Interviewer: A loop tyrosine stands out at this site on a Streptomyces barstar (barnase inhibitor) domain-containing protein.

The target sequence is: MLSVYVIEGRRVTTPAGFWRAVGEAVNGPGGYFGHNRDAFADCLSGGFGTPEDGGFAFEWRDHDVSRRALGPAFFDELVEIMEERAPGALRLR

The starting 92-residue minibinder is: QPMDDPAIKKVLEEEKNVRLEIFSKVVELNKKGVDIKKVQELFLMIDDITDKVEEAVAKIPEEPEKALKELKKALKEMEKLLKIVEKELKKV

Co-folded model of the target and the binder:
């Protein structure tokens, strides 16, 4: 079974907003999935929240909105983390 | 170049290793059924120290001696947190 975690890019316009959105997507309201780059990378490597078999994806809807608001450097860094730690999981829409 | 300093590289590697050990042990607490609020509190303690590491790393190009001092302090904080998490593991 594939778990698809939705990130609504129109709502993700600050770093704090991203940590909150990904935490809620994976672990439900108020959920934790890292509050900085290194913590997020560690969570993506598995063992907390996501299926252990790696059967998950993140669908980042309206990602262009997020990229403009977060800034290209920070956004691209998040994408690099996701591609490195969860290869094939990220879907930019 | 300050980023090539062997002492800085060593402390960064040590910090990473201790941080990953703590993370793994907090995951173990979660799998053993420790309350999710406690598990999240422990993860946030890791994150607070990691923020200090990232801040210190940003200083390396301009203030490498200050950065190294702050990295060593953060490593000591990580080592203390590891002991706390190990004590929590003994309770379960």
């Amino acid at each position: 079974m594939l778990s698809v975690y939705v990130i609504e890019g129109r709502r993700v316009t600050t770093p704090a907003g991203f940590w909150r959105a990904v935490g809620e997507a994976v672990n439900g309201p108020g959920g934790y999935f890292g509050h900085n780059r290194d913590a997020f990378a560690d969570c993506l490597s598995g063992g907390f929240g996501t299926p252990e078999d790696g059967g998950f994806a993140f669908e980042w809807r309206d990602h262009d909105v997020s990229r403009r608001a977060l800034g290209p450097a920070f956004f691209d860094e998040l994408v690099e983390i996701m591609e490195e730690r969860a290869p094939g999981a990220l879907r930019l829409r | 170049q300050p980023m090539d300093d062997p002492a800085i590289k060593k402390v960064l590697e040590e910090e990473k290793n201790v941080r990953l050990e703590i993370f793994s042990k907090v995951v173990e607490l979660n799998k053993k059924g420790v309350d999710i609020k406690k598990v999240q509190e422990l993860f946030l303690m890791i994150d607070d120290i990691t923020d200090k590491v990232e801040e210190a790393v940003a200083k390396i190009p301009e203030e490498p001696e200050k950065a190294l001092k702050e990295l060593k302090k953060a490593l000591k904080e990580m080592e203390k947190l590891l002991k706390i998490v190990e004590k929590e593991l003994k309770k379960v």

How do they meet?

Designer: Two binder helices lie across that tyrosine, the target's Tyr32, along with its loop residue Phe48 and a helix bearing Asp38, Asp42 and Cys43. All structures and binding outcomes here are computed predictions, not measurements. Each mutant is compared with the reference, the best design so far.

Interviewer: Does the binder mutation Phe23→Asn give the target a stronger partner than the starting design?

Designer: No, a much weaker one is predicted. The binder's Phe23, in the first helix, rests against the target's Asp42 and Cys43. With a small, polar asparagine, no reliable binding arrangement emerges, perhaps because that surface needs the ring's cover.

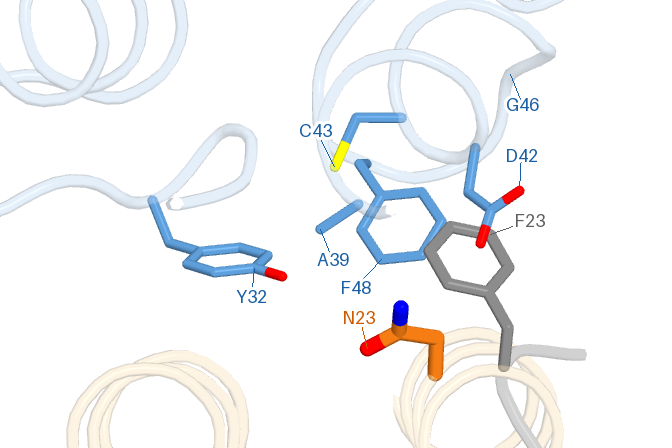
Phe23→Asn, with the old side chain gray, the new one orange, and target residues, including Asp42 and Cys43, blue. Dashes in these pictures mark polar contacts in a single prediction; the text counts only contacts that most of the models share.

Interviewer: Does Gln40→Ile raise, lower or preserve binding?

Designer: It raises predicted binding greatly, and this mutant becomes the reference. Both side chains reach from the second helix to the target's Tyr32, but isoleucine probably offers the aromatic ring a better nonpolar surface than glutamine does.

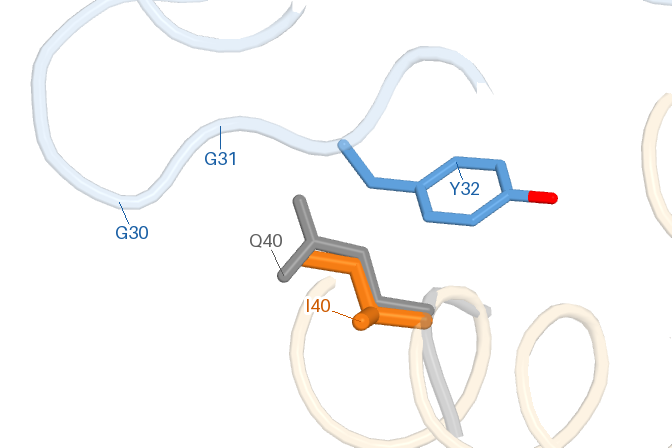
Gln40→Ile beside the target's Gly30, Gly31 and Tyr32.

Interviewer: Is binding gained or reduced with Asn30→Pro?

Designer: Reduced, in the prediction. Binder position 30 loses its hold on the target's Phe48, and binder Val27 leaves target Gly47, although binder Phe23 and Val39 pick up target Gly46 and Phe48, respectively. Proline's ring may distort the first helix.

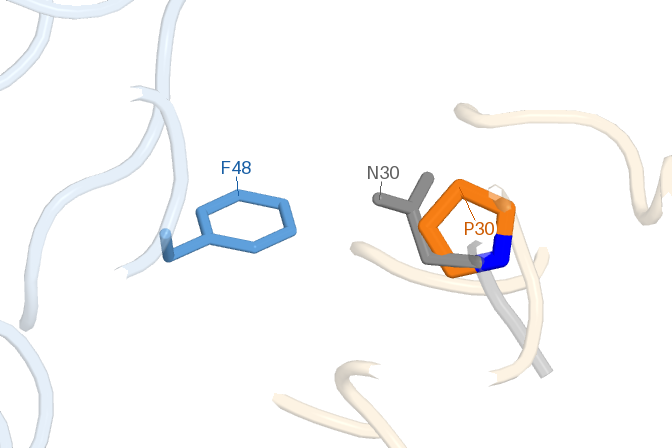
Asn30→Pro beside the target's Phe48.

Interviewer: Could you check whether Glu54→Gly makes a stronger partner?

Designer: The modelled partner is about equivalent, so the reference stays. The glutamate touches the target's Asn36, hydrogen-bonds to the backbone of its Arg37 and Asp38, and forms a salt bridge with Arg37, but sits near Asp38's negative charge. Glycine gives up attraction and repulsion together, and these may cancel.

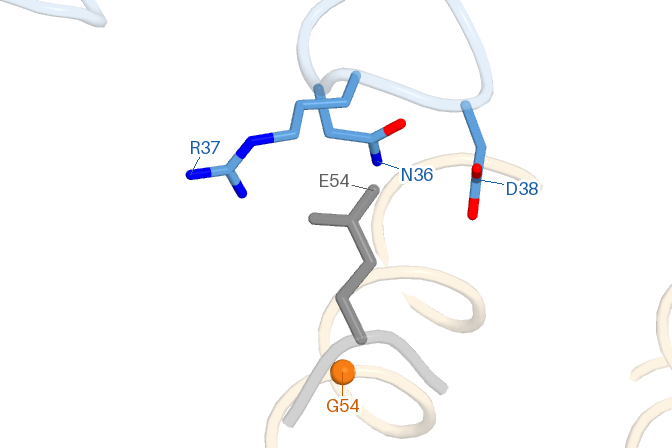
Glu54→Gly with the target's Asn36, Arg37 and Asp38.

Interviewer: Tell me whether Arg19→Leu raises, lowers or preserves binding.

Designer: It lowers predicted binding sharply. The arginine lies against the target's Asp38 and forms a salt bridge with its Asp42. Leucine yields no dependable pose, plausibly because it brings no positive charge to this acidic patch.

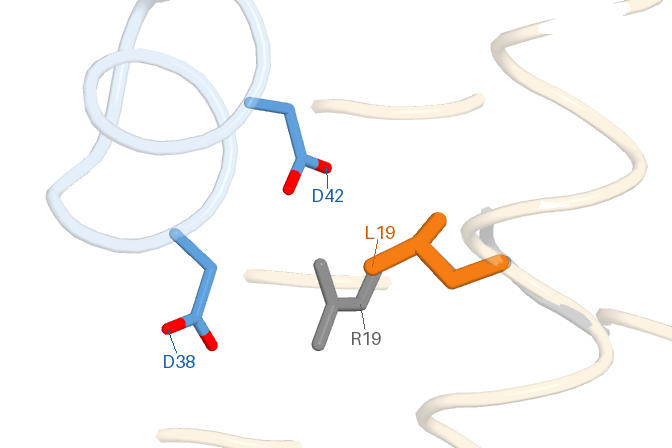
Arg19→Leu laid onto the earlier design's pose, with the target's Asp38 and Asp42.

Interviewer: Is binding gained or reduced with Asp47→Val?

Designer: Greatly reduced, as modelled. The binder's Asp47 nestles against the target's Tyr32 and His35, hydrogen-bonds to Tyr32 and the His35 backbone, and makes a backbone hydrogen bond with target Asn36. Valine's side chain cannot hydrogen-bond, which may be why the mutant finds no convincing placement.

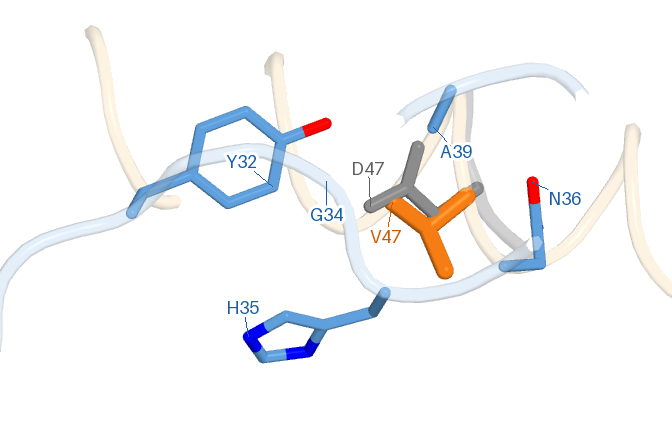
Asp47→Val laid onto the earlier design's pose, with the target's Tyr32, His35 and Asn36.

Interviewer: Does Asp47→Leu give the target a stronger partner?

Designer: No, a far weaker one is expected, again with no trustworthy pose. Leucine branches as aspartate does but lacks its oxygens, suggesting that the target's Tyr32 and His35 need a polar partner here.

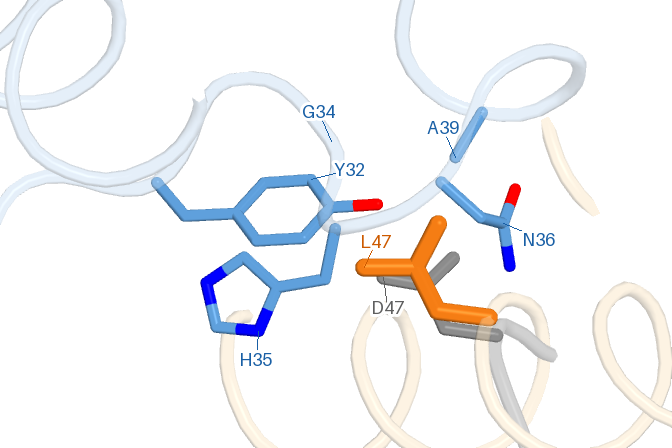
Asp47→Leu laid onto the earlier design's pose, with the target's Tyr32, His35 and Asn36.

Interviewer: Does Glu54→Asn raise, lower or preserve binding?

Designer: It raises computed binding and joins Ile40 in the reference. The glutamate's contacts around the target's Arg37 give way to a hydrogen bond with target Asp38. A neutral amide probably removes the repulsion while keeping a foothold, which glycine does not.

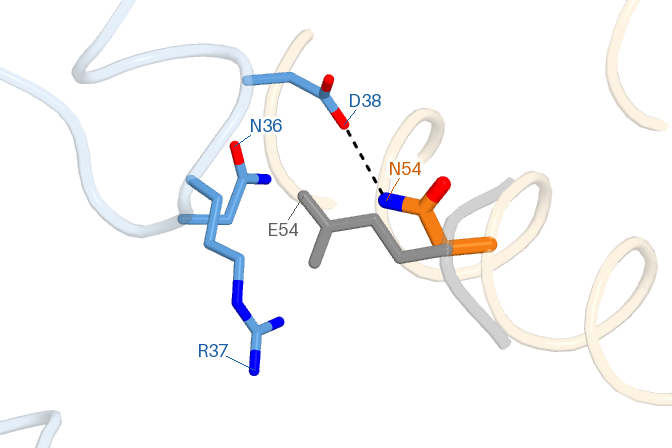
Glu54→Asn with the target's Asn36, Arg37 and Asp38.

Interviewer: With Asn30→Arg, is binding gained or reduced?

Designer: Neither; the prediction is about unchanged, so the reference keeps Asn30. Arginine leans on the target's Phe48 as asparagine does, while binder Val27 loses touch with target Gly47. The added charge finds no salt bridge.

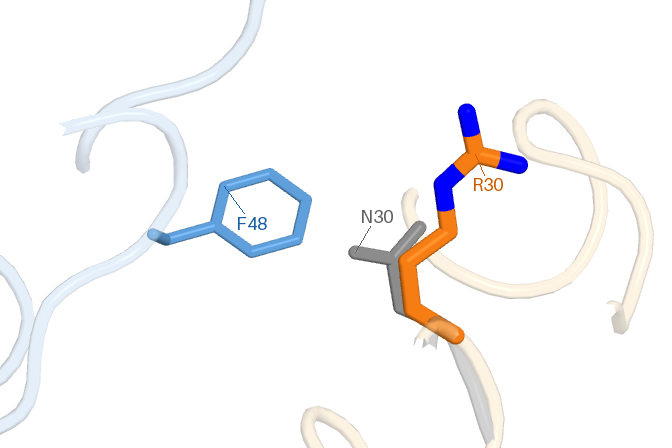
Asn30→Arg beside the target's Phe48.

Interviewer: Would Asn30→Val make a stronger partner than the reference?

Designer: No, a much weaker one, by the prediction. Asparagine's contact with the target's Phe48 gives way to an uncertain pose. Valine and proline both carry bulk close to the backbone, which may fit badly here, but the contacts don't establish why.

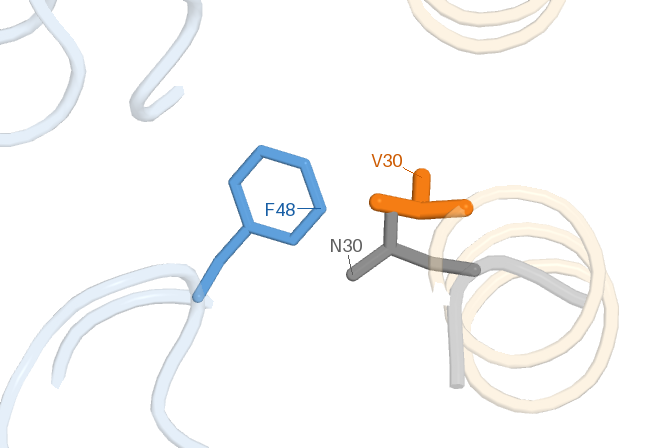
Asn30→Val beside the target's Phe48.

Interviewer: Is binding raised, lowered or preserved by Phe23→Gly?

Designer: Predicted binding is lowered a great deal. Where the ring covers the target's Asp42 and Cys43, glycine only grazes Asp42, and the binder shifts. Its Arg19 switches from target Asp42 to Asp38, its Val27 moves from target Gly47 to Asp42, and its Lys31 loses a salt bridge with target Glu52. A new hydrogen bond from binder Asn30 to the target's Gly46 backbone apparently cannot compensate.

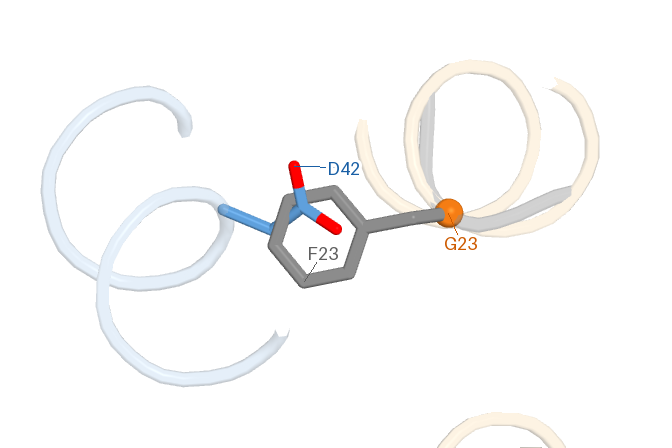
Phe23→Gly, with the old binder laid onto the new pose, beside the target's Asp42.

Interviewer: Is binding gained or reduced with Arg19→Asp?

Designer: Heavily reduced, as computed. The salt bridge to the target's Asp42 becomes a meeting of negative charges, and binder Thr50 trades contact with target Asp38 for a hydrogen bond to target Asn36. Together with the leucine mutant, this points to a need for positive charge nearby.

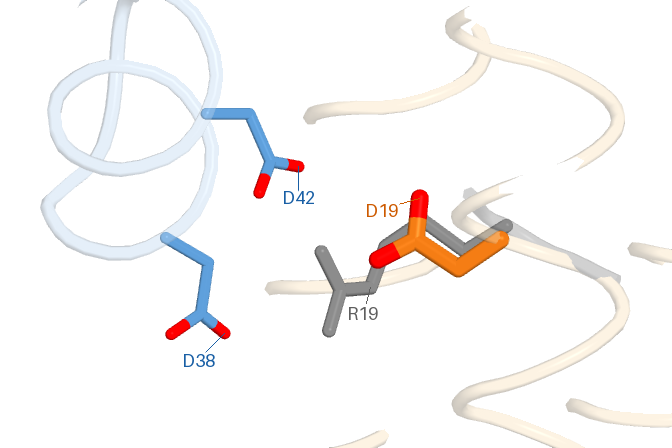
Arg19→Asp with the target's Asp38 and Asp42.

Interviewer: Can you check whether Phe23→Trp gives the target a stronger partner?

Designer: It gives a far weaker predicted partner. Tryptophan meets the target's Asp42 and Cys43 just as phenylalanine does, so the contacts don't explain the drop. The larger ring may fit less well.

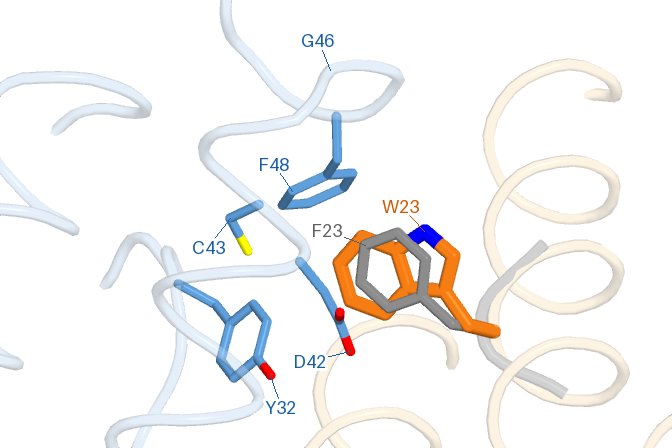
Phe23→Trp with the target's Tyr32, Asp42, Cys43, Gly46 and Phe48.

Interviewer: Now that the reference carries Gln40→Ile + Glu54→Asn, does Phe23→Asn raise, lower or preserve binding?

Designer: It again lowers modelled binding steeply. Without the ring against the target's Asp42 and Cys43, the binder has no reliable placement. The improvements on the second helix seem unable to replace that packing.

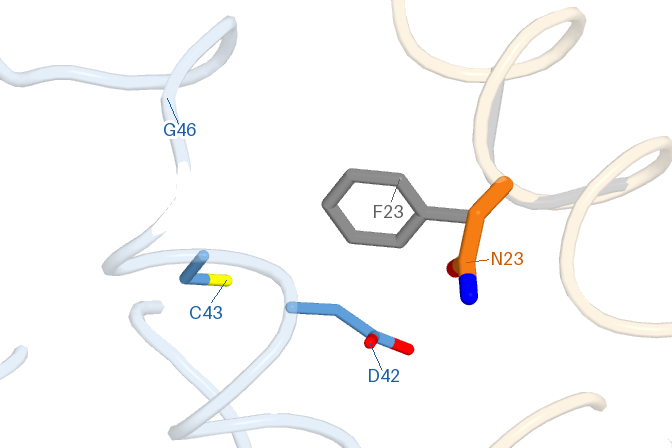
Phe23→Asn laid onto the earlier design's pose, with the target's Asp42, Cys43 and Gly46.

Interviewer: And with Ile46→Arg, is binding gained or reduced?

Designer: Gained, in the prediction, making this the new reference. The isoleucine has no consistent target contact, whereas arginine forms a salt bridge with the target's Asp42. Binder Arg19 loses its own bridge to that residue, so position 46 may simply be better placed to supply the charge.

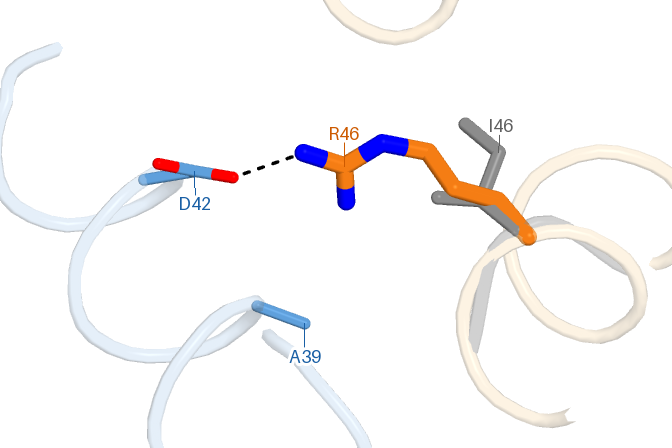
Ile46→Arg with the target's Ala39 and Asp42.

Interviewer: Does Ile40→Val give the target a stronger partner?

Designer: No, a roughly equivalent one is predicted, and the reference keeps isoleucine. Both sit against the target's Tyr32, suggesting that a branched, nonpolar surface matters more than one extra carbon.

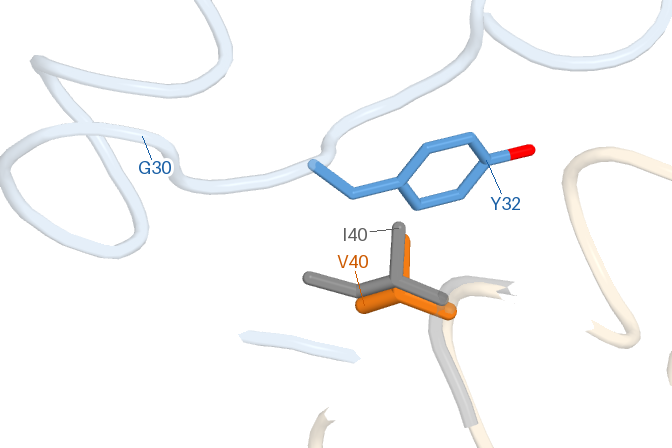
Ile40→Val beside the target's Gly30 and Tyr32.

Interviewer: Which design ranks best overall?

Designer: The one carrying Gln40→Ile + Ile46→Arg + Glu54→Asn, with a confidently modelled interface and far better predicted binding than the start.

Its sequence is: QPMDDPAIKKVLEEEKNVRLEIFSKVVELNKKGVDIKKVIELFLMRDDITDKVNEAVAKIPEEPEKALKELKKALKEMEKLLKIVEKELKKV

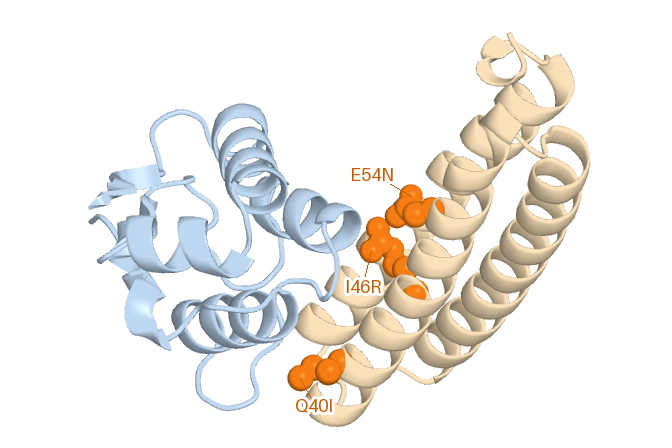
The final complex, with the target pale blue, the binder pale orange, and side chains that differ from the start as orange spheres.

Interviewer: What does this target want from a binder?

Designer: The predictions favor phenylalanine at binder position 23, over the target's Asp42 and Cys43, and aspartate at 47, hydrogen-bonding to the target's Tyr32 loop. They favor isoleucine or valine at 40 against that tyrosine, and asparagine or arginine at 30 against target Phe48. The binder's Ile36, Val39, Phe43 and Leu44 add nonpolar cover around those rings, though no mutant tests them.

Along the acidic helix, they favor arginine at binder position 46 for target Asp42 and a neutral asparagine at 54 for target Asp38. Binder Arg19 matters before Arg46 is present; its role afterward is untested.

They disfavor asparagine, glycine or tryptophan at binder position 23, nonpolar side chains at 47, proline or valine at 30, and leaving the target's Asp42 without a positive partner.